A glutamate on a surface loop, flanked by two aspartates and several leucines, marked the site that a nanobody was modelled against on a flavin reductase like domain-containing protein. The structures and binding effects described here may be plausible, but all were computed and none was measured.

Target sequence: MPEFETADLTERERARIVKTAVSPRPIAWVGTTSPDGVDNLAPYSSYNYVSSAEPVVVFNSPNADHGGLKDSARNALDTEEFTVSVVTEPLLETMDATAERLGPEESEFDAFDVERAPSKTVTPPRVADALVSMECTLHDAVEVHDRLMVLGDVTRFHVADDALVDGKIDSQNVPTVGRLGGPFYTASTPLPFERQN

Starting nanobody: QVQLVESGGGLVQAGGSLRLSCAASGIISTIRFMGWYRQAPGKERELVAGIRSRSGFTYYADSVKGRFTISRDNAKNTVYLQMNSLKPEDTAVYYCAAKTKPGLEADYWGQGTQVTVSS

The two are predicted to dock like this:
């Protein structure tokens, strides 16, 4: 069984192992609006919740020293607002297309025909077709090497009726997509095993 | 109820340096962000450099990266802007500002200090 010291691997080799080992990764479809009013939409597969009862989510973006801030991170820092839309299987191809880098005056919502839904506590729109979305205000931003952790306090949840069973959100009705190592995505199908603890 | 007092502005030759200071007082525990903004004649006010209060994360306008450095002294509740390699286009009134609420707009502002860079 081969072993590798991190220091002995190239950056590319480290990244490949990390991204394969940290799988499946949830995907945040992050909506932001620039100070000039341009709506941006981009997916992030380095995403998770941090706190649930006082809800905080995080997405990680390259920082300025390592290729510059992406529009999502720049807008979130400037305006301190963003949205997260949950990516389900029907949205996969459109979500993947929005990873394309556009010019600063161009909106992925318009370029890829993604219908907006309005937010109530923040300016950026949500993805109308998403079963679940969250409105966020910036909690903080934390630099870790070549990444910026963008933390958001969730101020409002949107949950479609189709995601509910007896008035409660149910994972069986929210067929999320996860990211694997390499170019692959996976479906989130419950296994025939229930958590025992 | 946050008060911000800037100092350190002045006249300097191109290529020179200045250090601006901004002392915060009042209910400073609510400050989430402190930043330096500048406004040149006929131009809109722009964020030059900012620092998040808890994490210490700093960010800069592209026009000043590598030349300006924002820092803080928590014991003095003071934020500094070290401005090196100054250019005539850096000439502006520089404002210290603080955010105590999430949003684009800072809610507390200093009176401003003039920085003039001669060619």
């Amino acid at each position: 069984m081969p072993e590798f010291e991190t220091a002995d691997l190239t950056e590319r080799e480290r990244a490949r192992i990390v991204k394969t080992a940290v799988s499946p990764r949830p995907i945040a479809w992050v909506g932001t609006t620039s100070p000039d009013g341009v709506d941006n939409l981009a997916p992030y597969s380095s995403y998770n919740y941090v706190s649930s009862a006082e809800p905080v989510v995080v997405f990680n973006s390259p920082n300025a020293d390592h290729g510059g801030l992406k529009d999502s991170a720049r807008n979130a820092l400037d305006t301190e607002e963003f949205t997260v839309s949950v990516v389900t299987e029907p949205l996969l191809e459109t979500m993947d297309a929005t990873a394309e880098r556009l010019g600063p005056e161009e909106s992925e919502f318009d370029a890829f025909d993604v219908e907006r839904a309005p937010s109530k506590t923040v300016t950026p729109p949500r993805v109308a077709d998403a079963l679940v979305s969250m409105e966020c205000t910036l909690h903080d931003a934390v630099e870790v090497h070549d990444r910026l952790m963008v933390l958001g306090d969730v101020t409002r949840f949107h949950v479609a009726d189709d995601a509910l069973v007896d008035g409660k959100i149910d994972s069986q009705n929210v067929p999320t997509v996860g990211r694997l190592g390499g170019p692959f995505y996976t479906a989130s199908t419950p296994l025939p095993f229930e958590r025992q603890n | 109820q946050v008060q911000l007092v800037e100092s350190g502005g002045g006249l300097v030759q191109a290529g020179g340096s200045l250090r601006l200071s901004c002392a915060a007082s009042g209910i400073i525990s609510t400050i989430r962000f402190m930043g330096w903004y500048r406004q040149a004649p006929g131009k809109e006010r722009e964020l030059v450099a900012g620092i998040r209060s808890r994490s210490g994360f700093t960010y800069y306008a592209d026009s000043v990266k590598g030349r300006f450095t924002i820092s803080r002294d928590n014991a003095k509740n003071t934020v500094y802007l070290q401005m090196n390699s100054l250019k005539p286009e850096d000439t502006a009134v520089y404002y210290c500002a603080a955010k105590t609420k999430p949003g684009l707009e800072a809610d507390y502002w200093g009176q401003g200090t003039q920085v003039t860079v001669s060619s």

Numbering runs sequentially along each chain rather than by an antibody scheme. The glutamate, E80, formed salt bridges with the binder's R32 (CDR1), R52 (CDR2) and K99 (CDR3). Each design was compared with the template, the best sequence up to that point. All swaps were in the binder, and the contact partners named belong to the target.

The first design was R54L/F57Y/K101R. In CDR2, R54 had grazed D140 and F57 had rested against L77, A141, E143 and L148, while K101 in CDR3 had no stable partner. Computed binding went down sharply. No reliable pose emerged, and the three swaps could not be told apart.

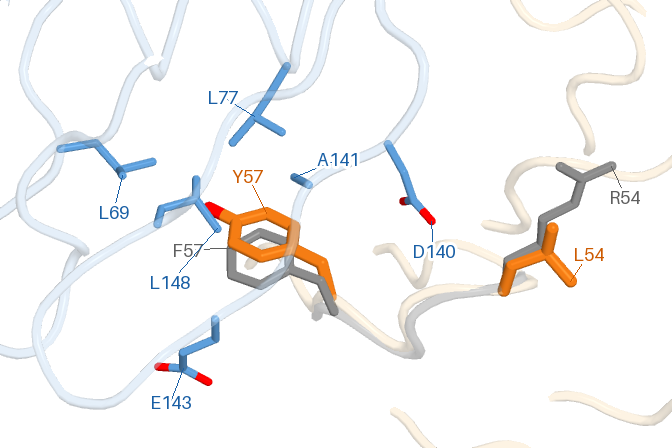
F57Y and R54L overlaid on the earlier pose near L77, D140 and L148, with old side chains gray, new ones orange and target residues blue. The close-ups each come from a single predicted structure, whose polar contacts are dashed; some don't hold up in repeat predictions, and the text doesn't count them.

Y59W enlarged a CDR2 tyrosine that lay against L77. Predicted affinity was far lower. The binding mode became uncertain, perhaps because the broader indole fitted poorly beside the leucine.

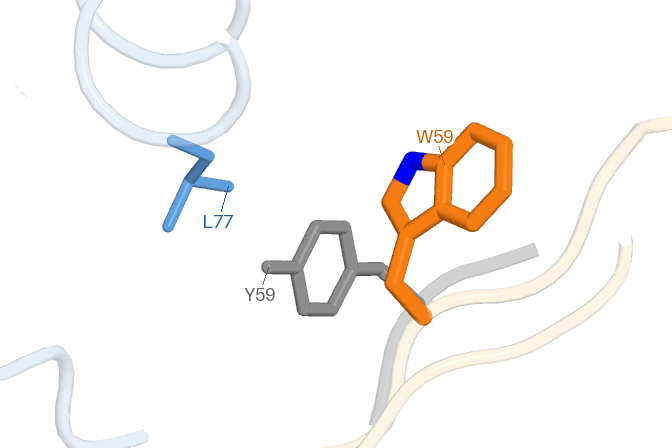
Y59W beside L77.

F33M/F57Y/A106P combined a swap at the ring touching L77, A141, E143 and L148 with swaps at two residues lacking steady contacts, F33 in CDR1 and A106 in CDR3. This design was expected to be a stronger binder and became the template. Y57 kept all four partners, M33 brushed E80, P106 stayed clear of the target, and the binder's S55 gained contact with V142. Proline may have stiffened CDR3, but no single swap could be credited. Tyrosine was evidently acceptable at 57, which cast suspicion on the first design's other swaps.

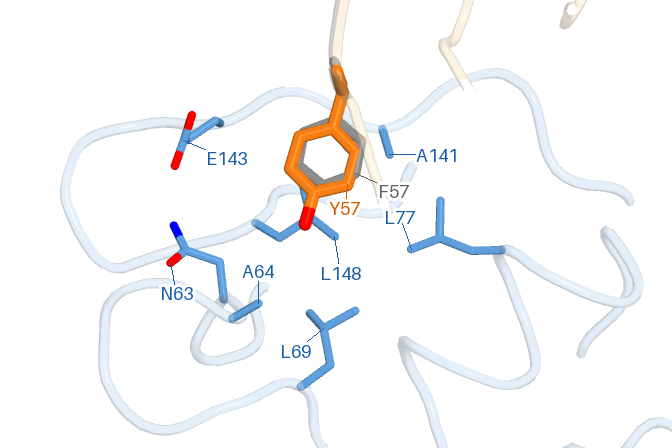
F57Y among L77, A141, E143 and L148.

R32L/R52Y/S55F replaced three polar residues. R32 had bound E80 and the L138 backbone, R52 had paired with E80 and D140, and S55 in CDR2 had hydrogen-bonded to D140 and the A141 backbone. The combination was computed to be highly unfavorable. It gave no dependable complex, plausibly because so many polar links vanished together.

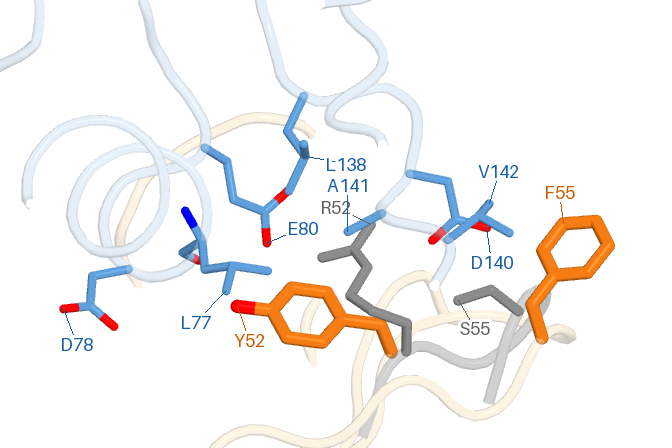
S55F and R52Y on the template pose, near E80, D140 and A141.

Y59G removed the side chain that covered L77. Computed binding fell steeply, leaving no settled pose. Since tryptophan had also fared badly, the position seemed to need a ring of about tyrosine's size.

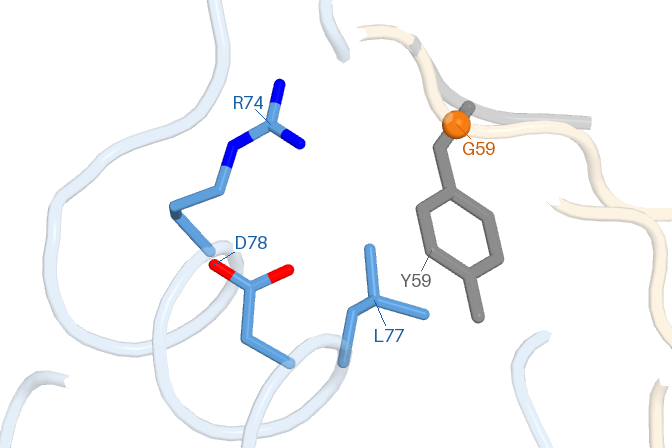
Y59G on the template pose, near R74, L77 and D78.

S55T added a methyl group to the serine that bonded to D140 and A141 and touched V142. The design was much inferior by the score and could not be placed with confidence. Threonine retains the hydroxyl, so its branch probably crowded the target strand or disturbed the CDR2 turn.

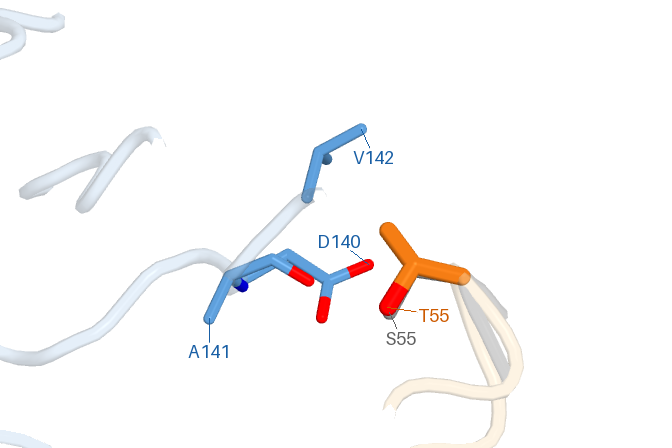
S55T on the template pose, beside D140, A141 and V142.

Y57E put an acid in place of the ring lying on L77, A141, E143 and L148. It was expected to be a far weaker binder. No clear pose was found, and a carboxylate would presumably cover this largely nonpolar patch poorly while repelling E143.

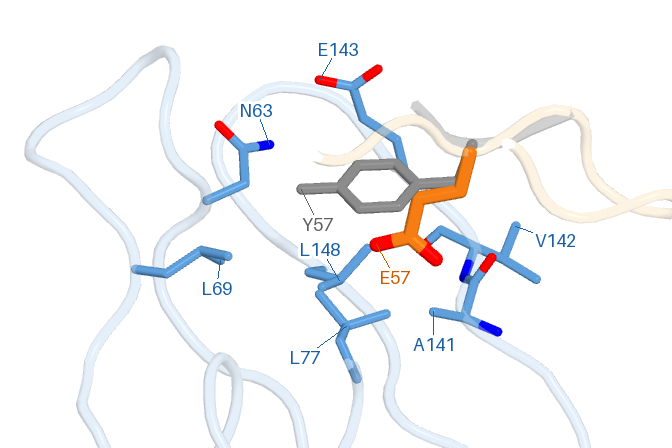
Y57E on the template pose, facing L77, E143 and L148.

K99N shortened and neutralized the lysine that reached E80 and the D78 backbone. Predicted affinity was much lower, and the complex was poorly defined. Asparagine cannot form a salt bridge and was probably too short to reach the backbone.

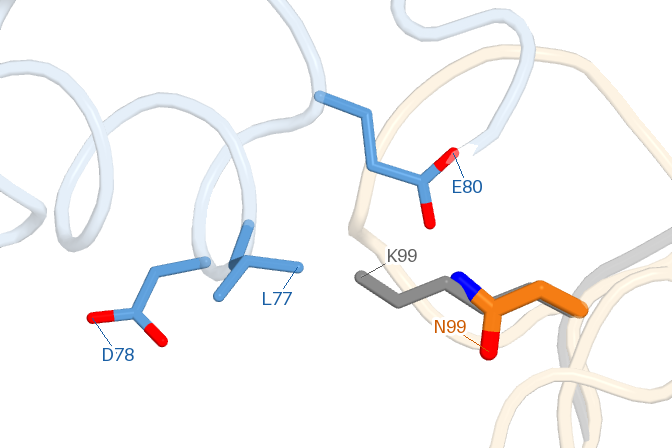
K99N on the template pose, near D78 and E80.

R32K/M33K/P102L altered the arginine bound to E80 and L138, the methionine skimming E80, and a CDR3 proline resting on T137. Computed binding went down by a wide margin, without a trustworthy pose. Extra positive charge near E80 was thus not enough, although the harmful swap could not be identified.

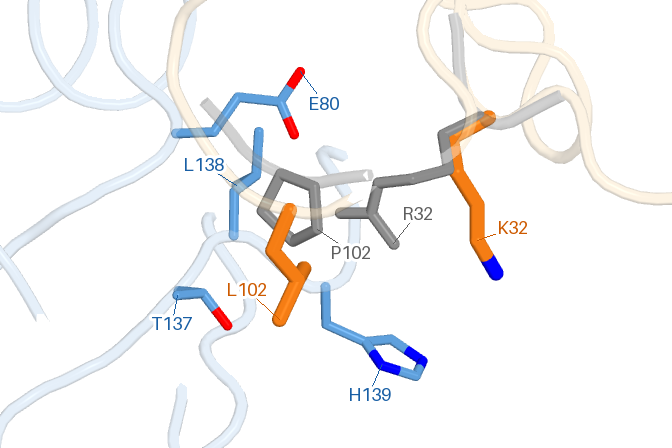
P102L and R32K on the template pose, near E80, T137 and L138.

P102Q changed only the proline against T137. This was computed to be strongly unfavorable and left the binder's position unresolved. Proline may have supplied both a compact contact and a backbone restraint that glutamine, like leucine, lacks.

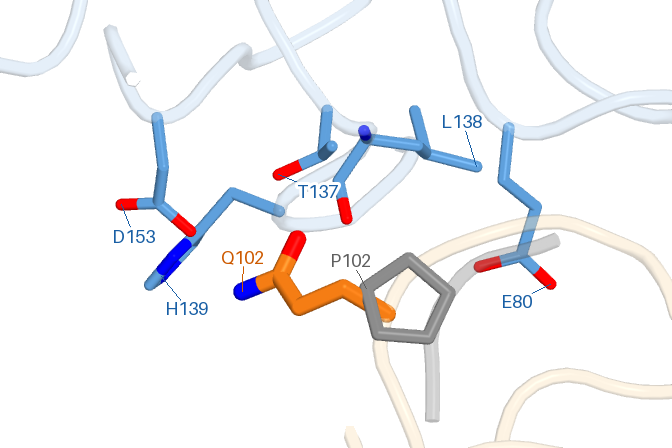
P102Q on the template pose, near T137 and H139.

K99R kept the positive charge that engaged E80 and the D78 backbone. The design was far inferior by the score, with no convincing arrangement of the chains. Taken with asparagine, this suggested that lysine's reach and small charged tip both mattered.

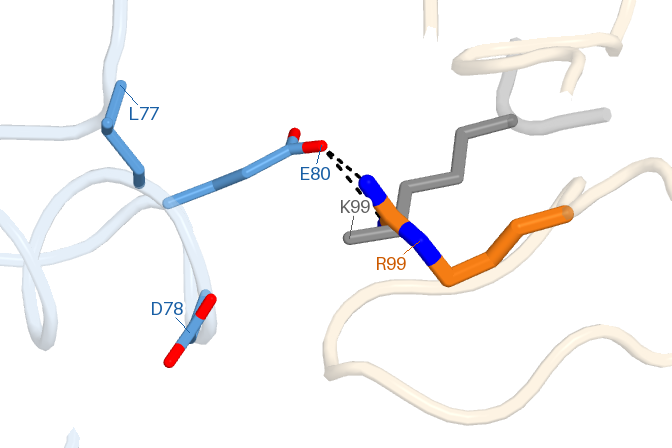
K99R near L77, D78 and E80.

R52W placed a large aromatic group where the CDR2 arginine had bridged E80 and D140. Predicted affinity was far lower. In the absence of a credible pose, the lost charge and the added bulk were both possible causes.

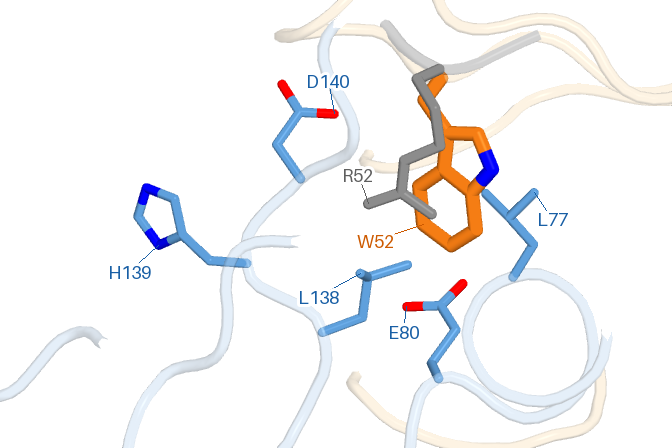
R52W on the template pose, among E80, L138 and D140.

Y57W expanded the ring contacting L77, A141, E143 and L148. Computed binding dropped heavily, and the docking became unreliable. The patch had accepted phenylalanine and tyrosine, so a fused ring was probably the wrong size or shape.

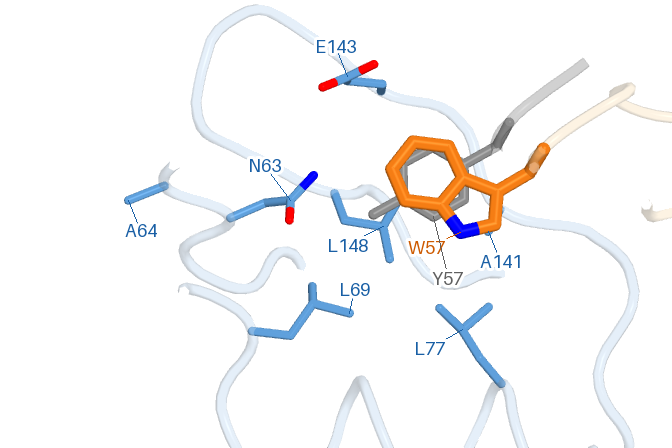
Y57W among L77, A141, E143 and L148.

S55N/Y57F/K99G changed the serine at D140, the tyrosine over L148 and the lysine at E80. The result was expected to be a much weaker binder and had no well-defined pose. Phenylalanine had served in the starting nanobody, making the swaps at 55 and 99 the likelier causes.

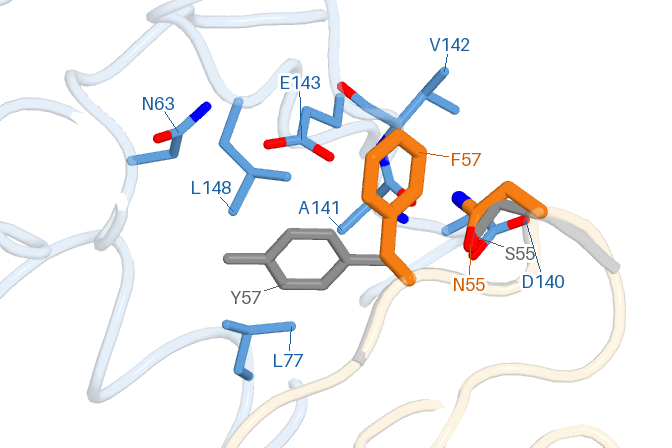
Y57F and S55N on the template pose, near L77, D140 and L148.

Y57R introduced a positive charge in place of the ring between L77, A141, E143 and L148. The swap was computed to be very unfavorable. No reliable pairing with E143 could be seen, as the pose itself was uncertain. With either charge performing poorly, the fit of a single flat ring appeared to matter more than electrostatics.

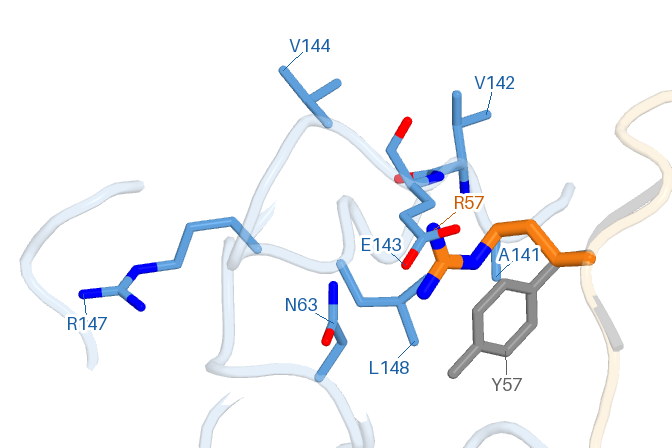
Y57R on the template pose, near A141, E143 and L148.

R52L substituted an aliphatic side chain for the arginine paired with E80 and D140. Computed binding went up, and this design became the template. L52 gave up both salt bridges and settled against L138 and A141. The binder's R54 gained hydrogen bonds to the side chain and backbone of H139, while S55 lost its contact with V142. Leucine apparently filled a nonpolar recess too small for tryptophan, and R32 and K99 still balanced the charge of E80.

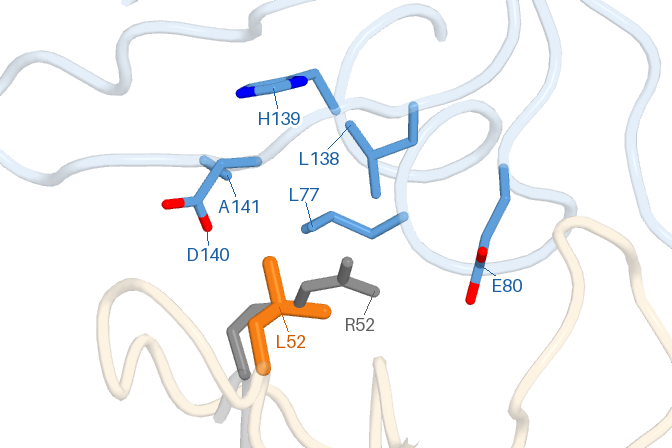
R52L among E80, L138, D140 and A141.

Y57L/G103R/L104K replaced the tyrosine on the L77 and L148 patch and two CDR3 residues. G103 had lightly touched D78, T79 and E80, and L104 had leaned on P35 and T79. Predicted affinity was much lower, and no pose could be trusted. Loss of the ring, crowding at 103 or a charge against P35 could each have contributed.

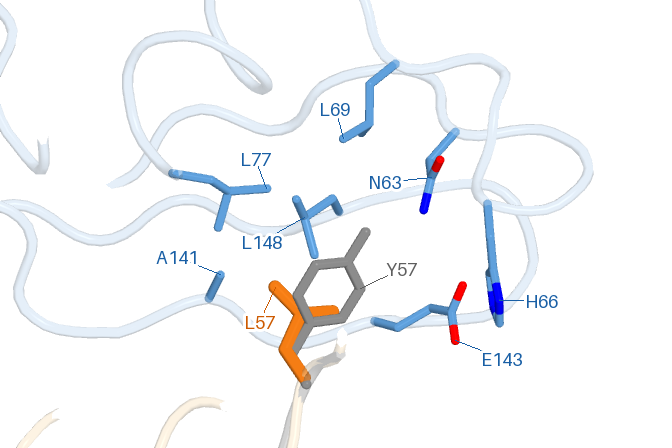
Y57L on the template pose, near L77, A141 and L148.

The best design overall carried F33M/R52L/F57Y/A106P. It was far superior to the starting nanobody by the score, although its modelled interface was only moderately confident. In its framework, D62 formed a salt bridge with the target's R74 and the like-charged K65 lay nearby, but neither was varied.

Final nanobody: QVQLVESGGGLVQAGGSLRLSCAASGIISTIRMMGWYRQAPGKERELVAGILSRSGYTYYADSVKGRFTISRDNAKNTVYLQMNSLKPEDTAVYYCAAKTKPGLEPDYWGQGTQVTVSS

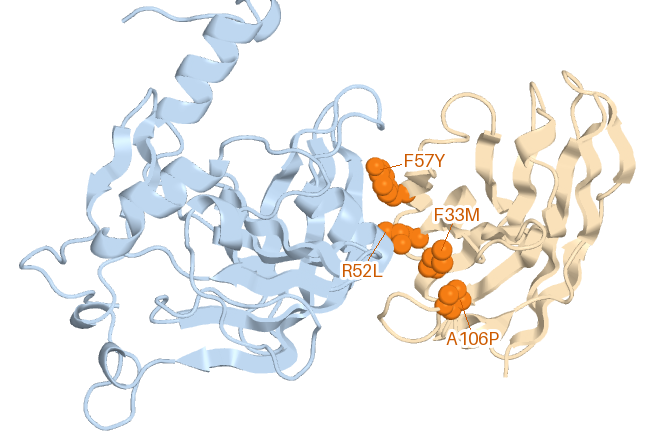
The final complex, with the target pale blue, the binder pale orange and the side chains that differ from the start as orange spheres.

For this target, the predictions favored a precise fit over added charge or bulk. E80 was best served by lysine at binder position 99, together with R32, which was never changed alone. The strand from L138 to A141 suited leucine at 52 and a small, unbranched serine at 55, with R54 bonding to H139. The patch around L77 and L148 called for single aromatic rings, with tyrosine at 59 and tyrosine or phenylalanine at 57. Proline at 102 suited T137, and L104 covered P35 and T79, though its value was not isolated. The predictions argued against tryptophan at 52, 57 or 59, either charge at 57, glycine at 59, and even the conservative swaps S55T and K99R.